The target is a bacterial ACT domain-containing protein.

Target sequence: MNRVEIRSGFASARIGGLSGDVQKERLKVLKPVYDSEISFDFLKFAADGMSFVVASDMREKLESVLRGLGVEFEVKGDRAVLSVHAVNMRDEEGLVAKVVSQVIESGANIEHLGEMHDRLLMLMGESGAAKAKAMLLAAYPEAEA

Starting minibinder sequence: DREYRRRFRRAMKTILELLEEVIEEAEENEDDEDEKEELEELWEAAEELVQFFFFRPFVEEFR

Modelled complex:
């Protein structure tokens, strides 16, 4: 475990109730958001919708765009990303699972998980991220904050 | 940086335009399995592009 970081200042959006031609419905939502120059991150598609995050200062603009589309949506504030870096993340079998289990044990609710190279990113509420970070730093005292 | 973000947006625009084209073709050709697979790959590419850009501020190796 090399580093445990928190990046705060996000709002998460979940769009649901997309029915009929889901392919067209996804495009009808994502294109106007893109065209409005709203930077979205942590994009994930589901069978009946999609989810992503935006910076908190883009929340009102995003809600305005989504209301204009008439789609079913929910936006949550006070989201943070817990970032875990470990050089051996991919080399050690089960390390990702162990870290995720420890984060869950801390009481955090992991809303999305992304993995690239030696990094694991987890979206959650800000208070949950702080608790998970404290637990990970206690379990891995060599890690930097 | 500004140039990297501009390239990201251009790539995302291209993916969205391709999705629109393939979706229209899929309607005309009804349940073409190759087109369904292409659509799934394009949506995955969009997810991956966004994730790659998002990871950049967390990791040095993106530079």
């Amino acid at each position: 475990m090399n580093r445990v970081e928190i990046r705060s200042g996000f709002a998460s959006a979940r769009i649901g109730g997309l029915s009929g031609d889901v392919q067209k419905e996804r495009l009808k939502v994502l294109k106007p958001v893109y065209d409005s120059e709203i930077s979205f991150d942590f994009l994930k598609f589901a069978a009946d919708g999609m989810s992503f995050v935006v910076a908190s200062d883009m929340r009102e603009k995003l809600e305005s765009v989504l209301r204009g589309l008439g789609v079913e949506f929910e936006v949550k504030g006070d989201r943070a990303v817990l970032s875990v870096h470990a050089v051996n993340m991919r080399d050690e079998e089960g390390l990702v699972a162990k870290v995720v289990s420890q984060v869950i044990e801390s009481g955090a609710n992991i809303e999305h998980l992304g993995e690239m190279h030696d990094r694991l990113l987890m979206l959650m509420g800000e208070s949950g991220a702080a608790k998970a970070k404290a637990m990970l730093l206690a379990a891995y005292p060599e890690a930097e904050a | 940086d500004r140039e990297y973000r501009r390239r990201f947006r251009r790539a995302m625009k291209t993916i969205l335009e391709l999705l629109e084209e393939v979706i229209e073709e899929a309607e005309e050709n009804e349940d073409d399995e190759d087109e369904k697979e292409e659509l799934e790959e394009l949506w995955e590419a969009a997810e991956e592009l966004v994730q790659f850009f998002f990871f950049r501020p967390f990791v040095e190796e993106f530079r």

Every structure and binding outcome described here is computed by a predictive model rather than measured.

The first round changes the binder's phenylalanine 55 to tyrosine and phenylalanine 58 to tyrosine. Per the model, the pair probably leaves recognition of the target intact. Both positions lie in the binder's second helix. Tyr55 keeps the target's Met116 and Leu121 but releases Gly114, Glu115 and Arg119, while Tyr58 retains only the target's Arg7. The thinner contacts do not explain the unchanged outcome. The starting design remains the parent sequence, on which the next substitutions are made.

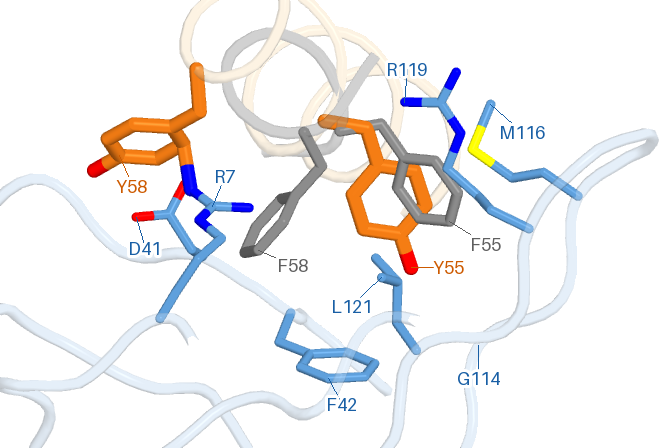
Phenylalanines 55 and 58 to tyrosine, with old side chains gray, new ones orange and target residues, including Arg7, Met116 and Leu121, blue. Each close-up shows one of several predicted models, with close polar atoms joined by dashes; only those that persist from model to model count as bonds in the text.

Round two changes tryptophan 43 to phenylalanine and proline 57 to alanine. Between the parent sequence and this variant, the better predicted binder is the variant, by far. Phe43 gives up tryptophan's hydrogen bond to the target's Gln23 and its contact with Leu27, but rests against Gln23, Arg26 and Phe45. The binder's Leu19 now reaches that Leu27. Residue 57 only grazes the target's Arg7 in either form, although alanine generally suits a helix better than proline. A better ring fit or a steadier helix could be responsible, and both substitutions are carried forward.

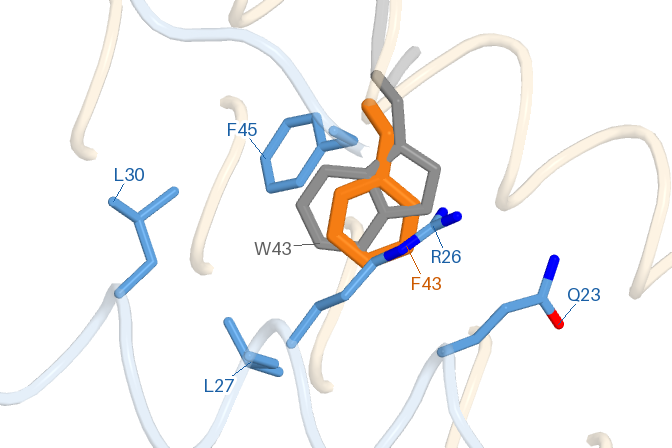
Tryptophan 43 to phenylalanine, beside the target's Gln23, Arg26, Leu27 and Phe45.

Round three, isoleucine 23 to leucine with glutamate 27 to lysine, seems to diminish modelled affinity sharply. In the binder's first helix, Leu23 keeps the target's Lys24 and Leu27 and adds Gln23. Lys27 escapes a like charge at the target's Asp21, but replaces a salt bridge to Lys24 with two neighboring positive charges. That reversal is a plausible cause, and the pair is dropped.

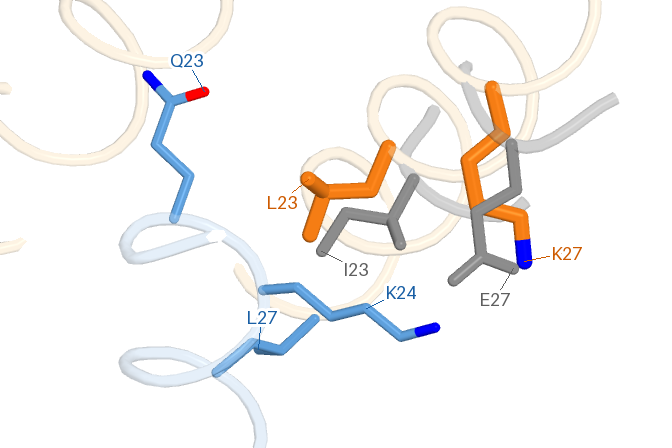
Isoleucine 23 to leucine and glutamate 27 to lysine, facing the target's Gln23, Lys24 and Leu27.

Round four changes glutamate 40 to asparagine and phenylalanine 58 to tryptophan. The model suggests that recognition is probably unaffected. Asn40 preserves a hydrogen bond to the target's Gln23 but, being neutral, forfeits the salt bridge to Arg26. Trp58 covers the same target residues as phenylalanine: Arg7, Val81, Ser83, Arg119 and Leu121. The larger ring finds no new partner here, and the parent sequence stands.

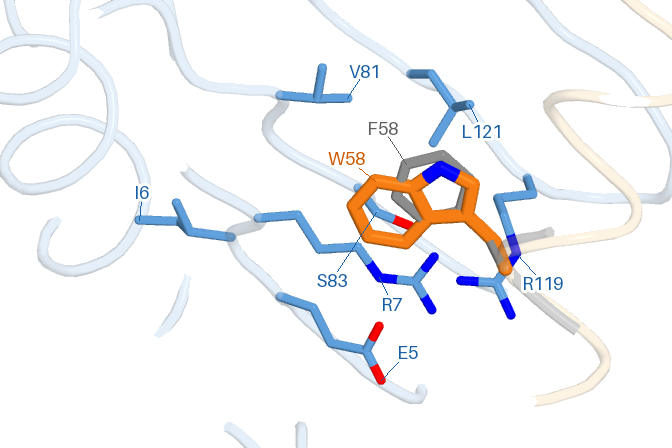
Phenylalanine 58 to tryptophan, among the target's Arg7, Val81, Ser83, Arg119 and Leu121.

Round five changes leucine 39 to alanine and phenylalanine 62 to serine. Of the two sequences, the variant is predicted to bind better than the parent. Ala39 largely withdraws from the target's Gln23, which the binder's Ile23 now touches. Phe62 only brushed the target's Arg7, and Ser62 has no lasting partner. The contacts explain little, though shedding underused hydrophobic side chains may help. This variant becomes the parent sequence.

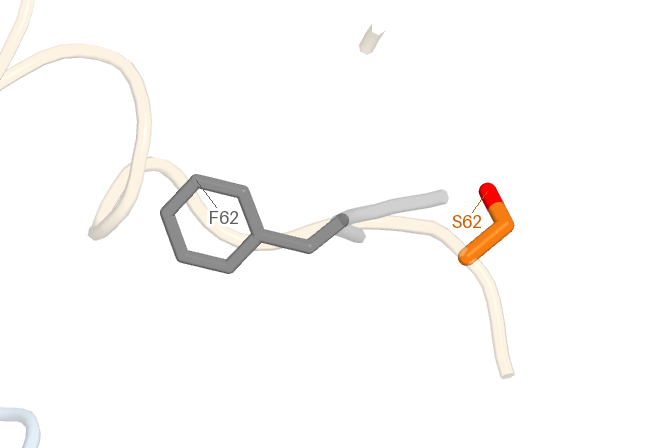
Phenylalanine 62 to serine, with the old binder laid onto the new pose and no target residue near enough to draw.

In round six, phenylalanine 52 to tryptophan with valine 59 to tyrosine appears to leave predicted affinity intact. Trp52 meets the target's Met116 just as phenylalanine did, and Tyr59 lies against the target's Arg119, which valine scarcely reached. Extra aromatic bulk here brings no evident advantage, and neither substitution is kept.

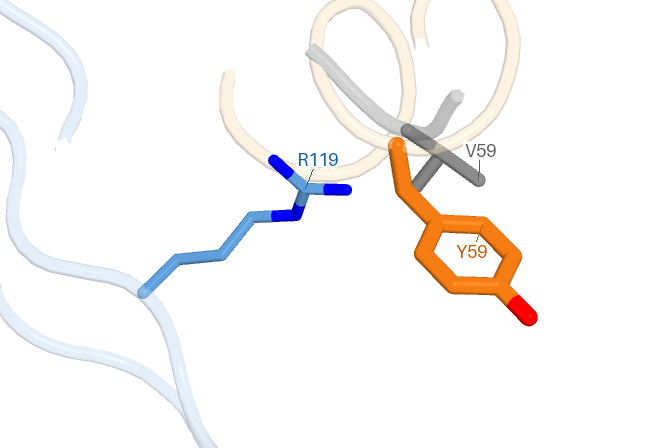
Valine 59 to tyrosine, next to the target's Arg119.

Round seven combines phenylalanine 58 to tryptophan with valine 59 to isoleucine. According to the model, this probably enhances recognition. Trp58 now reaches the target's Glu5, and forms a hydrogen bond to Ser83 and a backbone-mediated one with Arg7. It leaves the target's Arg119, which Ile59 covers along with His117, and the binder's Ser62 also bonds to Arg7. Since Trp58 brought no gain in round four, the benefit may depend on Ile59 or on other differences in its surroundings. Both substitutions join the parent sequence.

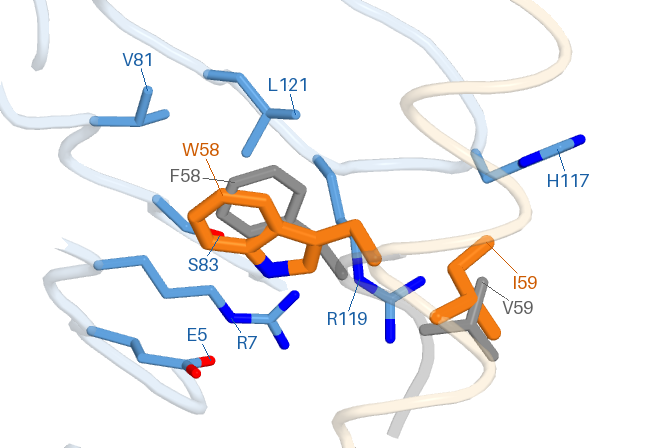
Phenylalanine 58 to tryptophan and valine 59 to isoleucine, with the target's Glu5, Arg7, Ser83, His117 and Arg119.

Round eight changes glutamine 51 to phenylalanine and phenylalanine 54 to alanine. Of the two, parent and variant, the parent is expected to bind far better. Phe54 lay against the target's Phe10, Asp41, Phe42 and Leu121, whereas alanine reaches only Asp41. Phe51 loses glutamine's hydrogen bond to the target's Glu115 backbone and takes up Gly114, Glu115 and Leu121, which the binder's Phe55 relinquishes. The new ring apparently crowds its neighbor without filling the vacated hydrophobic site.

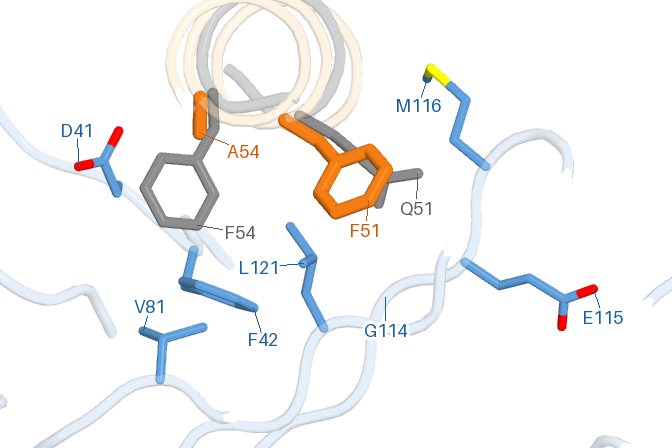
Glutamine 51 to phenylalanine and phenylalanine 54 to alanine, near the target's Asp41, Phe42, Glu115 and Leu121.

Round nine, aspartate 31 to glutamate with glutamate 47 to aspartate, seems to reduce predicted affinity greatly. The model cannot place this variant reliably, so only the old contacts inform. Asp31, in the binder's loop, sits near the like-charged Asp21 of the target. Glu47 runs along the target's Leu43, Lys44 and Phe45 and hydrogen bonds to the Phe45 backbone. Aspartate, one carbon shorter, may fall short of that bond. The parent sequence is retained.

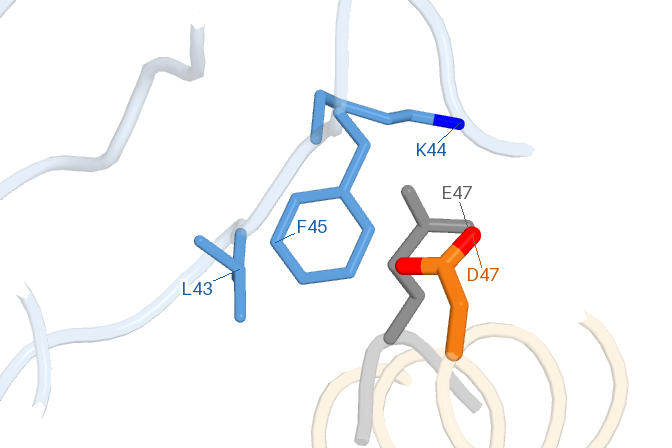
Glutamate 47 to aspartate, by the target's Leu43, Lys44 and Phe45.

Round ten changes arginine 9 to isoleucine and phenylalanine 55 to glycine. Per the model, these probably impair recognition severely, so they are discarded. Ile9 keeps a backbone hydrogen bond to the target's Tyr34 but loses arginine's side-chain bond and its contacts with Tyr34 and Glu37. Gly55 retains only a backbone bond to the target's Arg119, abandoning the surface around Met116 and Leu121. Glycine also tends to loosen helices, which may be why the binder's Trp58 and Ser62 lose their bonds to the target's Arg7.

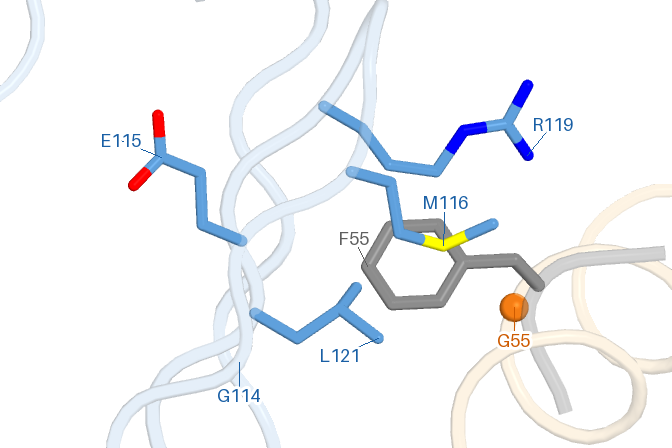
Phenylalanine 55 to glycine, opposite the target's Met116, Arg119 and Leu121.

Round eleven changes isoleucine 23 to valine and glutamate 47 to lysine. The better predicted binder of the two is the parent sequence, by a wide margin. No dependable arrangement emerges for the variant. Valine offers less surface to the target's Gln23, Lys24 and Leu27, while Lys47 would bring positive charge beside the target's Lys44 and could not accept a backbone hydrogen bond. Either might matter.

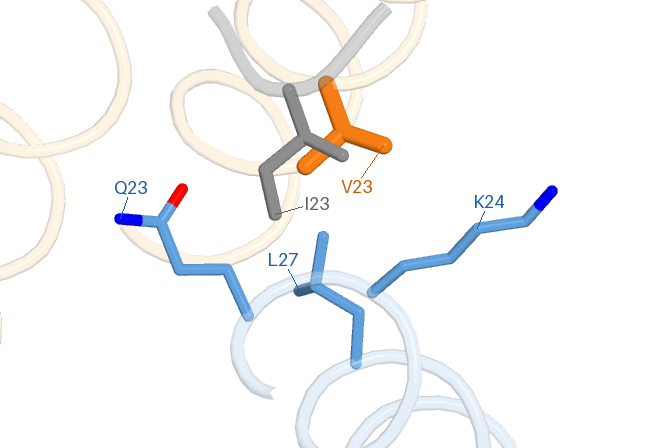
Isoleucine 23 to valine, alongside the target's Gln23, Lys24 and Leu27.

In round twelve, isoleucine 23 to tryptophan with glutamate 27 to aspartate seems to weaken modelled binding greatly. Trp23 hydrogen bonds to the target's Asp21 but leaves Leu27. Asp27 loses the salt bridge to the target's Lys24 and sits near the negative Asp21. Farther along, the binder's Met12 loses the target's Tyr34, suggesting that the first helix is unsettled. The parent sequence stays.

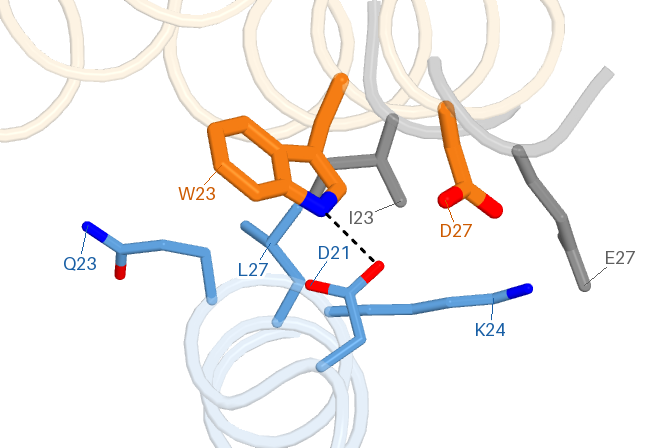
Isoleucine 23 to tryptophan and glutamate 27 to aspartate, with the target's Asp21, Gln23, Lys24 and Leu27.

Round thirteen changes phenylalanine 43 to leucine and serine 62 to aspartate. The model indicates that recognition is probably much impaired, and the pair is set aside. The variant's placement is uncertain. Leucine lacks the flat face that Phe43 presents to the target's Gln23, Arg26 and Phe45. Aspartate could in principle replace serine's bond to the target's Arg7, so suspicion leans toward the lost ring, without proof.

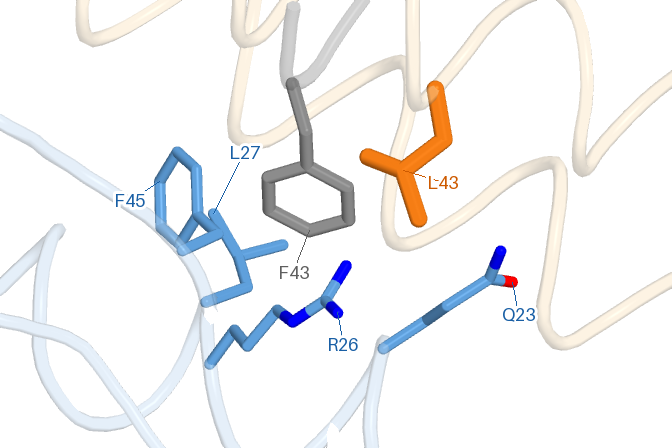
Phenylalanine 43 to leucine, with the variant laid onto the earlier design's pose near the target's Gln23, Arg26 and Phe45.

Round fourteen pairs glutamate 47 to aspartate with phenylalanine 55 to tryptophan. Of parent and variant, the parent is computed to be much the better binder. Again the model finds no trustworthy complex. Tryptophan may be too large for the site by the target's Met116 and Leu121, but Asp47 recurs from round nine with the same result, which casts suspicion on the shortened acid.

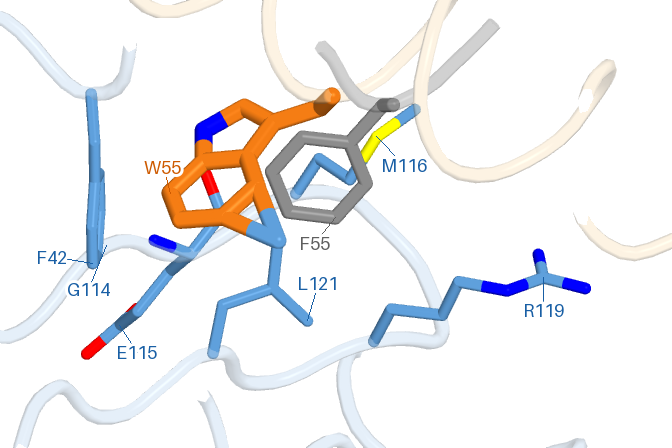
Phenylalanine 55 to tryptophan, against the target's Phe42, Met116, Arg119 and Leu121.

Round fifteen, glutamate 40 to alanine with glutamate 47 to arginine, appears to lower predicted affinity steeply. Ala40 loses both the hydrogen bond to the target's Gln23 and the salt bridge to Arg26. Arg47 still touches the target's Leu43 and Phe45, but loses Lys44 and the backbone bond. Because the Arg26 bridge seemed dispensable in round four, the other losses are likelier causes. Neither substitution is retained.

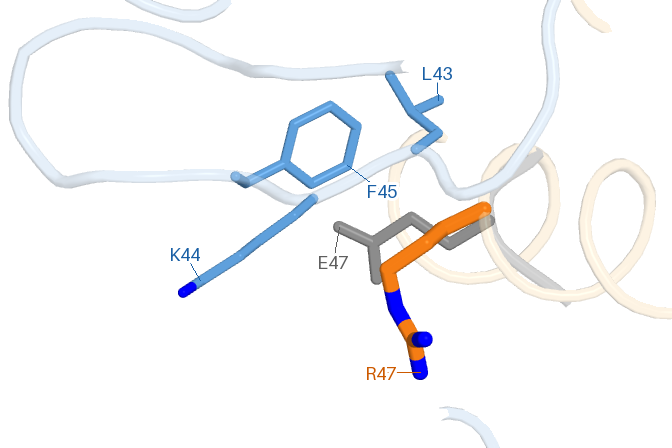
Glutamate 47 to arginine, beside the target's Leu43, Lys44 and Phe45.

Round sixteen changes glutamate 47 to alanine and phenylalanine 55 to leucine. Per the model, this probably impairs recognition, and the parent sequence is kept. Ala47 touches only the target's Leu43. Leu55 holds the target's Met116 and Arg119 and gains His117, but releases Gly114, Glu115 and Leu121. The decline is milder than in the other rounds altering Glu47, perhaps because alanine removes a bond without introducing a misplaced charge.

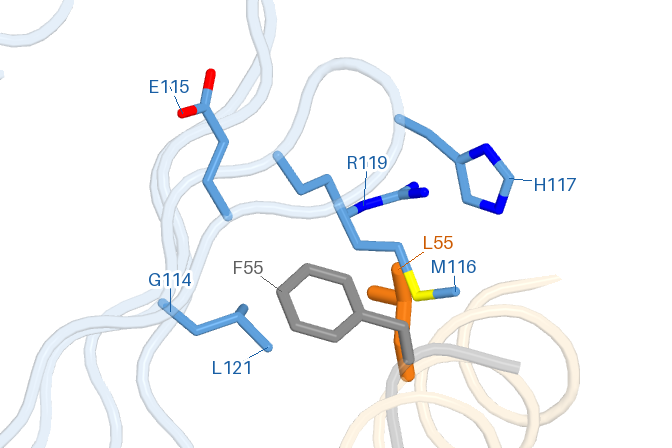
Phenylalanine 55 to leucine, near the target's Met116, His117, Arg119 and Leu121.

Round seventeen changes methionine 12 to leucine and alanine 46 to arginine. Between the two sequences, the predicted advantage lies heavily with the parent. The variant cannot be positioned with confidence. Flexible Met12 contacts the target's Tyr34 and Phe40, where branched leucine may fit poorly. Ala46 just skims the target's Leu43 and Phe45, and a long, charged arginine may find no room there.

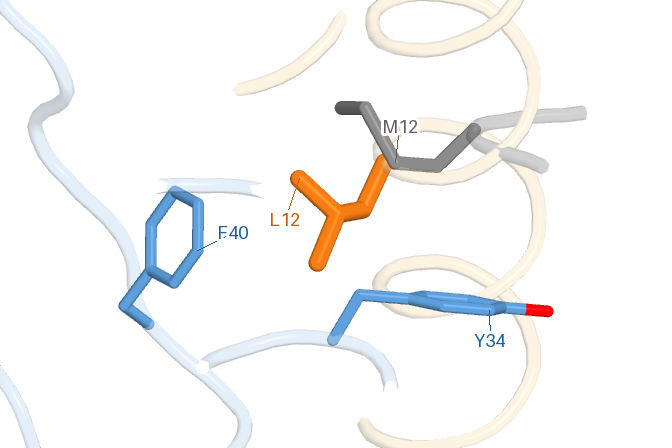
Methionine 12 to leucine, by the target's Tyr34 and Phe40.

The best design overall comes from round seven and is predicted to bind far better than the starting sequence, with a confidently modelled interface. It carries Ala39, Phe43, Ala57, Trp58, Ile59 and Ser62.

Final sequence: DREYRRRFRRAMKTILELLEEVIEEAEENEDDEDEKEEAEELFEAAEELVQFFFFRAWIEESR

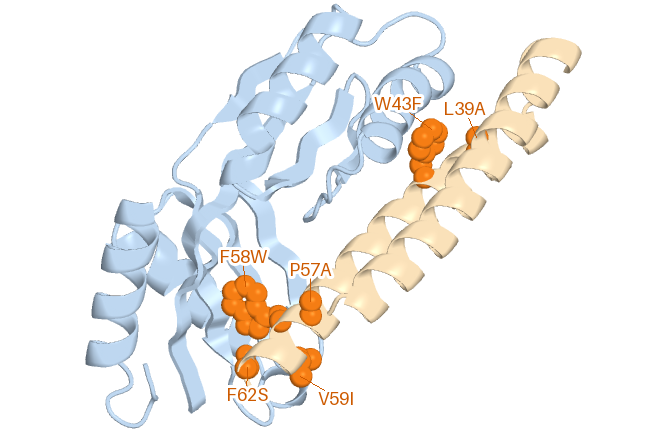
The final complex, with the target pale blue, the binder pale orange and side chains that differ from the start as orange spheres.

The predictions favor a binder whose second helix presents a row of aromatic rings, although paired substitutions leave individual contributions uncertain. Phe43 meets the target's Arg26 and Phe45, Phe54 meets Phe10 and Phe42, and Phe55 meets Met116 and Leu121, where tyrosine also seems tolerated. Trp58 with Ile59 extends the row across the target's Arg7, Ser83 and Arg119. In the first helix, the favored residues are Arg9 and Met12 against the target's Tyr34, and a medium-sized hydrophobe, Ile23, against Leu27.

Among polar contacts, the model prefers full-length glutamates: Glu47 to reach the target's Phe45 backbone and Glu27 to pair with Lys24. Position 40 appears to need only a hydrogen-bonding partner for the target's Gln23, and small residues suffice at 39, 46, 57 and 62. The predictions argue against shortening or reversing the acids at 27 and 47, stripping the rings from 43, 54 or 55, and adding bulk at 23, 46 or 51.